# An antibody Fv against a Chitinophaga PAS fold

A tryptophan, with the largest ring system a side chain can offer, sits in a helix of our target, a PAS fold-containing protein from Chitinophaga. Every structure and binding effect here was computed, and nothing was measured.

The target sequence: MDSKELFINGGETGQMMHIYQWKNNIIGTPDTWPPHLRTCVRIMLTSVQPMFIWWGEQFIHLYNDAFIPFAGKGHPAIMGRPAAEIWPDEWGRLSPVATAAVVENAGSFIKSSYFLLKKEEDTEELSYAFSYSPIIGPDNIVDGLLCVYNNYLNPIMGHRETLEVPVVENPEDVDLSTRLGK

The starting Fv: VH: EVQLVESGGGLVQPGGSLRLSCAASGFTFSDYNFNWVRQAPGKGLEWVSYINDNGNRIYYADSVKGRFTISRDNAKNSLYLQMNSLRAEDTAVYYCAREPEYAFGVPNPDDRSYWGQGTLVTVSS VL: DIVMTQSPLSLPVTPGEPASISCRSSQSLRIFKSYNKLDWYLQKPGQSPQLLIYLGSNRASGVPDRFSGSGSGTDFTLKISRVEAEDVGVYYCMQSINGGTFGQGTRLEIK

Numbering runs sequentially along each chain. Antibody residues carry VH or VL, and all others belong to the target. Each design was built on the running best and compared with it.

## The CDR loops

Design 1 combined VH N56I in CDR-H2 with VL F32L and S34R in CDR-L1, and was expected to reduce affinity. Neither it nor the starting Fv could be placed reliably on the target, so no contact explained the difference.

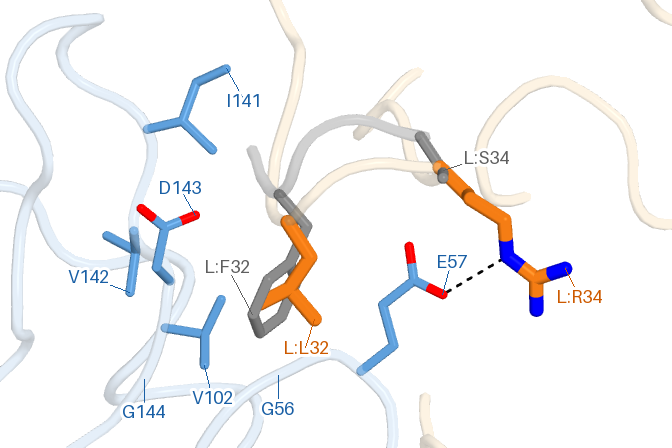
VL F32L and S34R near Glu57, Val102 and Val142, with old side chains gray, new ones orange and target residues blue. Here and below, any dashes link polar atoms that lie close in one sampled model; a bond that most other predictions lack is treated as absent in the text.

Design 2 carried VH Y102N in CDR-H3, VL K33N in CDR-L1 and VL I97L in CDR-L3. It too was expected to reduce affinity. An aromatic ring and a positive charge were gone, but the binding mode remained uncertain.

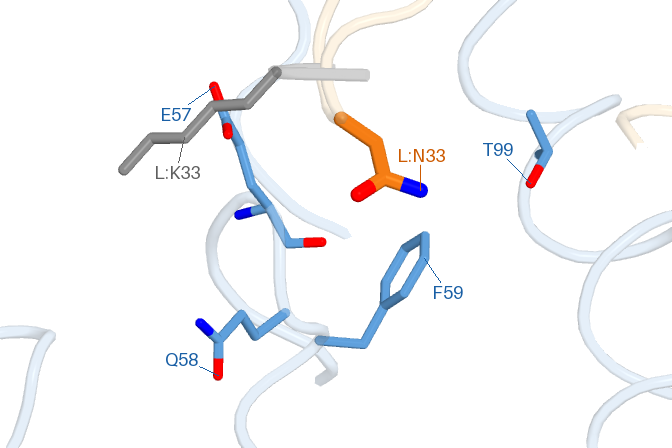
VL K33N near Glu57, Gln58 and Phe59, with the old binder laid onto the new pose.

For design 3, VH N56D and F104Y with VL F32Y, the prediction was reduced affinity. These edits added an acid and hydroxyl groups, again without a dependable pose to interpret.

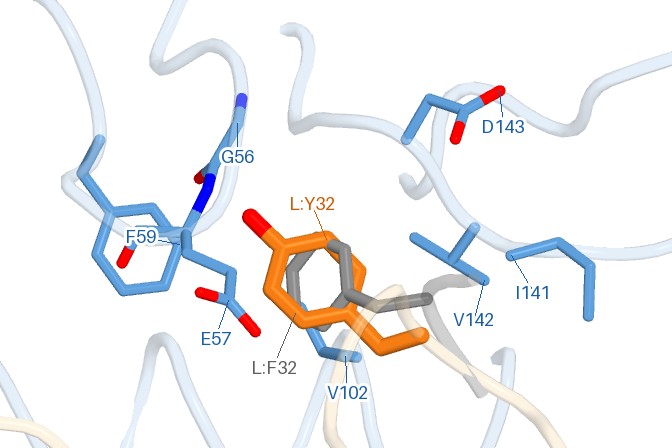
VL F32Y near Glu57, Phe59 and Val102.

In design 4, VH R57N and I58E were expected to lower affinity. CDR-H2 became more negative, but its position stayed unresolved, and the starting Fv remained the running best.

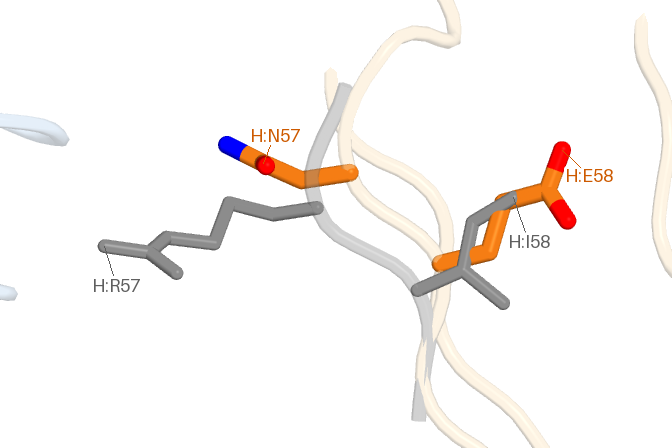
VH R57N and I58E, with the old binder laid onto the new pose and no target residue close enough to draw.

Design 5 brought together VH S30D, VH D53N and VL F32M, and was expected to enhance affinity. A credible pose emerged, with VL Met32 resting against Glu57 and Val102, while neither VH edit made a lasting contact. Flexible methionine may have fitted where phenylalanine, leucine and tyrosine had not, although it was never tested alone. All three edits entered the running best.

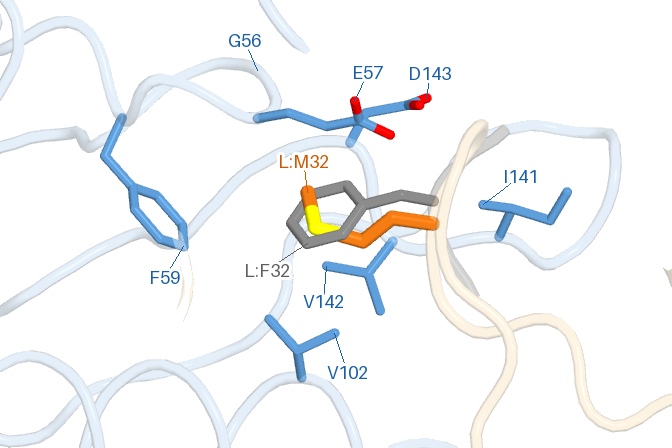
VL F32M near Glu57, Val102 and Val142.

## CDR-H3, CDR-L1 and the helical face

Design 6, with VH Y102F, VH F104Y and VL M32S, was expected to reduce affinity sharply. Previously, VH Tyr102 had grazed Thr99, and VH Phe104 had nestled against Phe59, Thr99 and Val102, its backbone hydrogen-bonding to Trp91 and Ser95. Now the pose was uncertain. A hydroxyl in that largely nonpolar patch could have been costly, as could losing the packing of VL Met32.

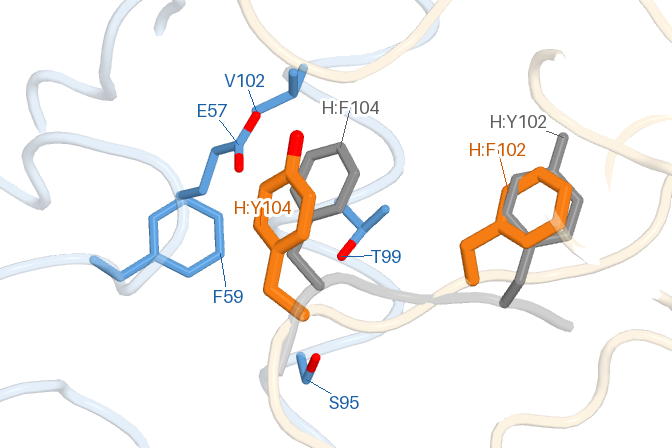
VH F104Y and Y102F near Phe59, Thr99 and Val102.

A large reduction in affinity was also expected from design 7: VH N56V, VH A103N and VL K37W. VH Asn56 had touched Val165 and paired backbones with Val168, VH Ala103 had lain against Pro96, and VL Lys37 against Val103. No reliable pose survived. Larger side chains may have crowded the helix, but the edits could not be separated.

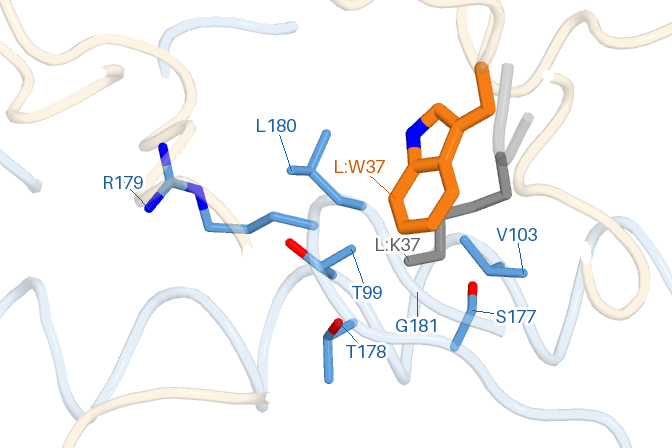
VL K37W near Thr99, Val103 and Leu180.

Design 8 paired VH Y102I with VL N98D and was expected to leave affinity about unchanged. VH Ile102 made a backbone hydrogen bond to Thr99, which tyrosine had only brushed. VL Asp98 gave up asparagine's contact with Glu172, plausibly through charge repulsion. VH Ile58 also left Glu169, and the salt bridge from VH Lys65 to Asp173 disappeared. Design 5 remained the running best.

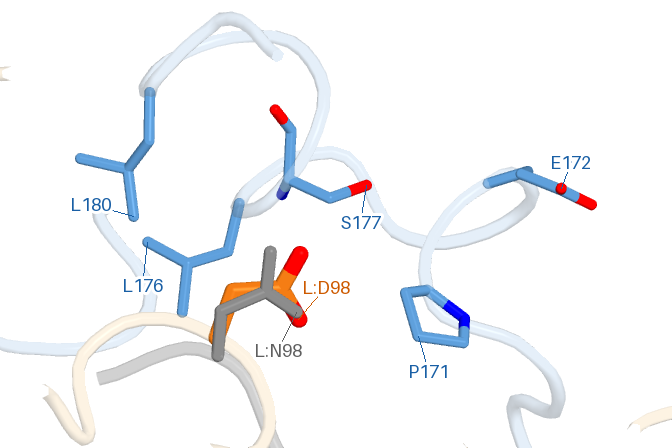
VL N98D near Pro171 and Glu172.

With VH I58Y and F104I, design 9 was predicted to bind about as well as the running best. VH Ile104 kept the packing against Phe59, Thr99 and Val102, though not the backbone bonds, suggesting that an aromatic ring was optional. VH Ile58 had lain along Val167 and Glu169 and paired backbones with Val168 and Asn170; tyrosine merely skimmed Val168. The pose shifted, and neighbouring VH residues lost contact with that loop. Why this cost so little was unclear, and neither edit was kept.

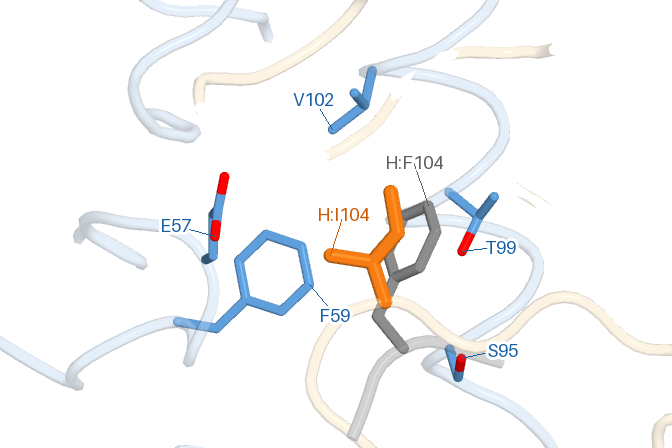
VH F104I near Phe59, Thr99 and Val102.

Design 10 introduced VH F104Y, VH G105E and VL Y35F, and affinity was expected to fall steeply. VH Gly105 had lightly touched Ala84 and Trp91, and VL Tyr35 had leaned on Glu57. The new pose was unreliable. Possible causes included the hydroxyl at VH 104 again, and a new carboxylate close to acidic Glu57.

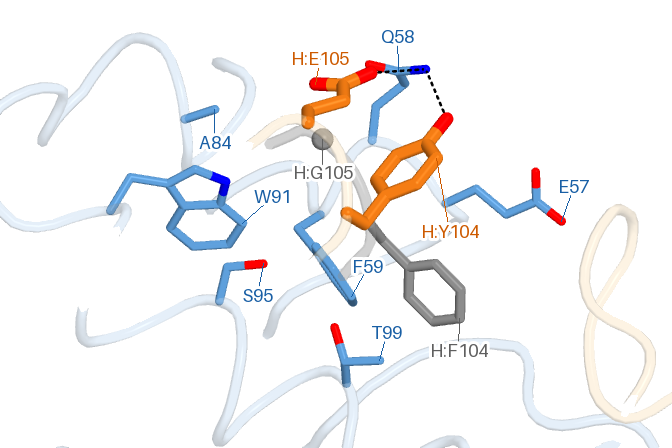
VH F104Y and G105E near Glu57, Phe59 and Trp91.

## CDR-H2 and its partners across the interface

The edits of design 11, VH Y59M, VH F104D and VL N98L, were expected to reduce affinity greatly. VH Tyr59 had covered Asn170 and Pro171, and VL Asn98 had met Glu172, but the variant had no trustworthy placement. Aspartate at VH 104 was a natural suspect, since burying a charge against Phe59 and Val102 means stripping away its water with little compensation.

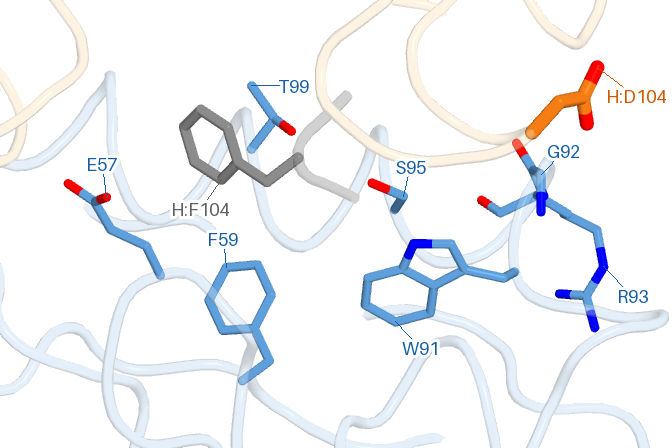
VH F104D near Phe59, Trp91 and Thr99, with the variant laid onto the earlier design's pose.

Design 12 contained VH G55K, VH Y59W and VL I31W, with a large loss of affinity predicted. VH Gly55 had just reached Val167, beside VH Tyr59's site on the same loop. VL Ile31 had fitted against Val102 and Val103 while pairing backbones with Val142. Every edit added bulk, so crowding may explain why the pose became uncertain.

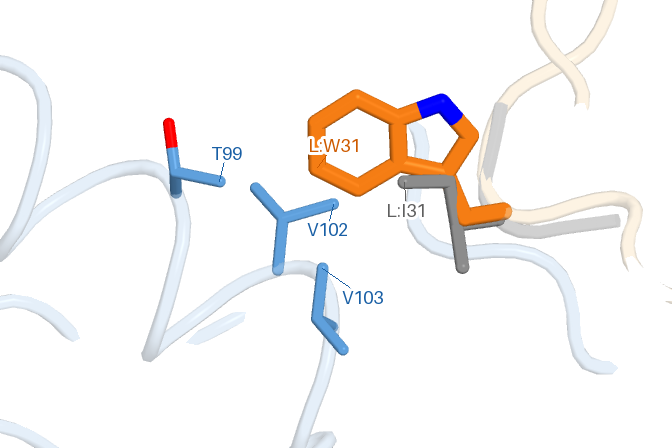
VL I31W near Thr99, Val102 and Val103.

Design 13, VH D31E with G105N, was expected to enhance affinity greatly. VH 31, in CDR-H1, had no persistent contact before or after. Where glycine had offered only a glancing touch, VH Asn105 hydrogen-bonded to the backbone of Glu57 and used its own backbone to bond with Trp91. That made it the likelier contributor: a neutral amide can donate a hydrogen bond, which the glutamate tried earlier could not. The gain came despite lost contacts from VH Arg57 to Val168, VH Lys65 to Asp173 and VL Asn98 to Glu172. Both edits joined the running best.

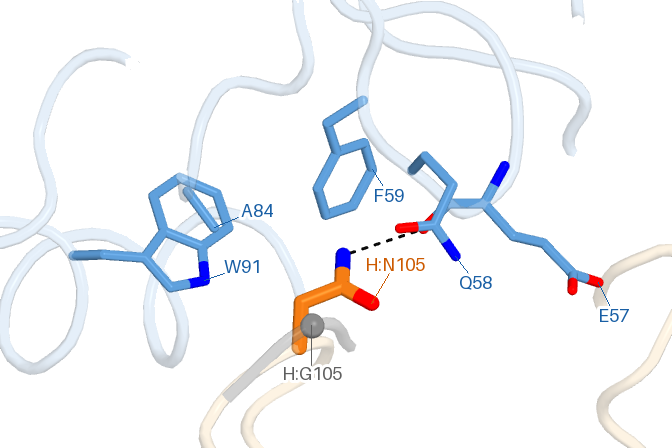
VH G105N near Glu57, Phe59 and Trp91.

Little change in affinity was expected from design 14, VH N56W with Y59I. Tryptophan lost asparagine's backbone pairing with Val168, and isoleucine lost tyrosine's hold on Asn170 and Pro171. VH Ile58 also let go of Val167 through Glu169. As in design 9, contacts with this loop seemed partly dispensable. The running best stayed the same.

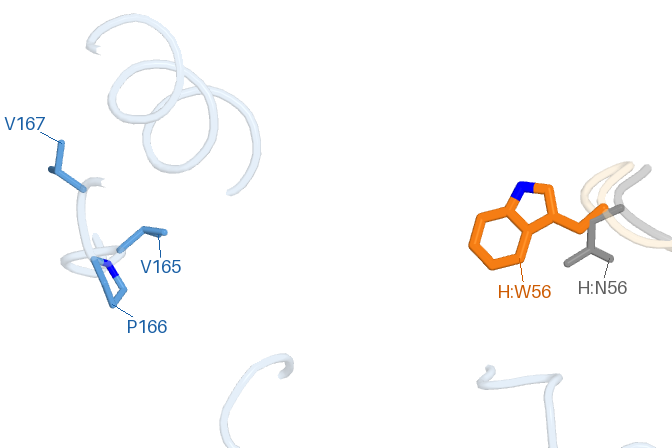
VH N56W near Val165, Pro166 and Val167.

Design 15 made the edits VH N53L, N56M and F104H, and was expected to reduce affinity substantially. VH Leu53 lost a faint contact with Lys111, and VH Met56 traded the Val168 pairing for a brush with Leu176. VH His104 kept backbone bonds to Trp91 and Ser95 but lost the bond to Thr99 and the packing against Phe59, Thr99 and Val102. The pose moved, breaking VH Ile58's backbone pairing and giving Glu104 a hydrogen bond with VH Asn33 but also an acidic neighbour, VH Glu99. Since loosening CDR-H2 had been tolerated before, the polar ring at VH 104 was a plausible cause.

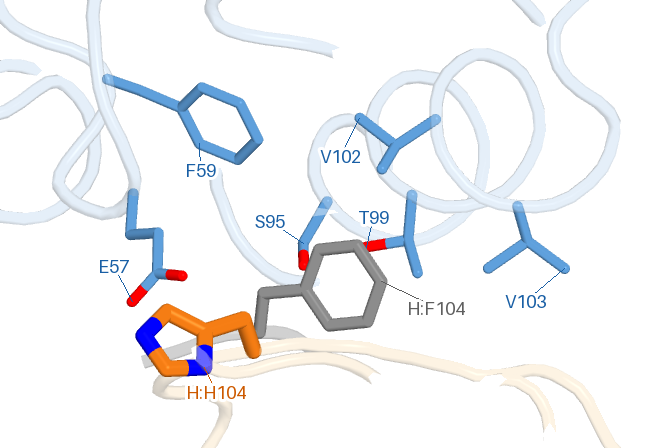
VH F104H near Phe59, Thr99 and Val102.

Design 16 joined VH N54D and Y102M with VL R30Q, and was expected to enhance affinity. VH Asp54 formed a salt bridge with Lys111 where asparagine had made no regular contact. VH Met102 only skimmed Pro96, Thr99 and Val103, whereas tyrosine had pressed against Val103, and VL Gln30 retained arginine's contact with Ile141. Elsewhere, VH Asn52 and Arg57 engaged Glu104, VH Glu101 left Pro96, and VH Asp62 approached the like charge of Asp173. The salt bridge offered the simplest explanation, though it was not isolated. These edits were kept.

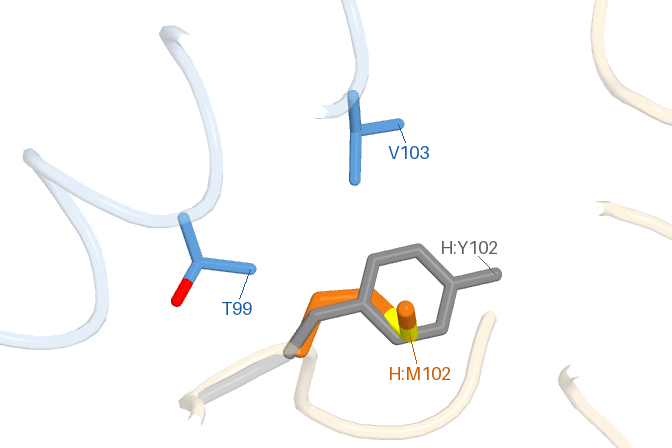
VH Y102M near Thr99 and Val103.

## What this target wants

Design 16 was the best overall, with a confidently modelled interface and far higher predicted affinity than the start. It carried VH S30D, D31E, D53N, N54D, Y102M and G105N, plus VL R30Q and F32M.

Its sequence: VH: EVQLVESGGGLVQPGGSLRLSCAASGFTFDEYNFNWVRQAPGKGLEWVSYINNDGNRIYYADSVKGRFTISRDNAKNSLYLQMNSLRAEDTAVYYCAREPEMAFNVPNPDDRSYWGQGTLVTVSS VL: DIVMTQSPLSLPVTPGEPASISCRSSQSLQIMKSYNKLDWYLQKPGQSPQLLIYLGSNRASGVPDRFSGSGSGTDFTLKISRVEAEDVGVYYCMQSINGGTFGQGTRLEIK

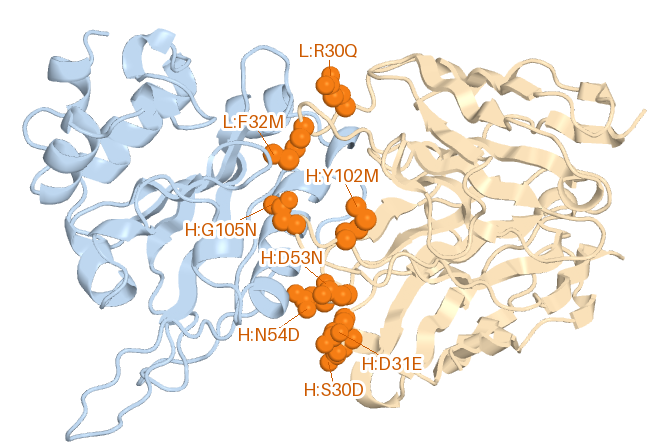
The final complex, with the target pale blue, the binder pale orange and side chains that differ from the start as orange spheres.

The predictions favored a nonpolar side chain at VH 104, phenylalanine or possibly isoleucine, against Phe59, Thr99 and Val102. Beside it, they favored a neutral hydrogen-bonding residue, VH Asn105, reaching Trp91 and the Glu57 backbone. In CDR-L1, medium-sized hydrophobic residues, VL Ile31 and Met32, suited the surface around Val102, Val103 and Val142.

In CDR-H2, the favored arrangement put an acid at VH 54 opposite Lys111, and hydrogen-bond donors at VH 52 and 57 beside Glu104. VH 56 to 60 followed the loop from Val165 to Glu172, though some of those contacts could be lost at little predicted cost.

The choices to avoid were tyrosine, histidine or aspartate at VH 104, glutamate at VH 105, serine at VL 32, and tryptophan at VL 31 or 37. Each came with other edits, so these cautions remain inferences from the predictions.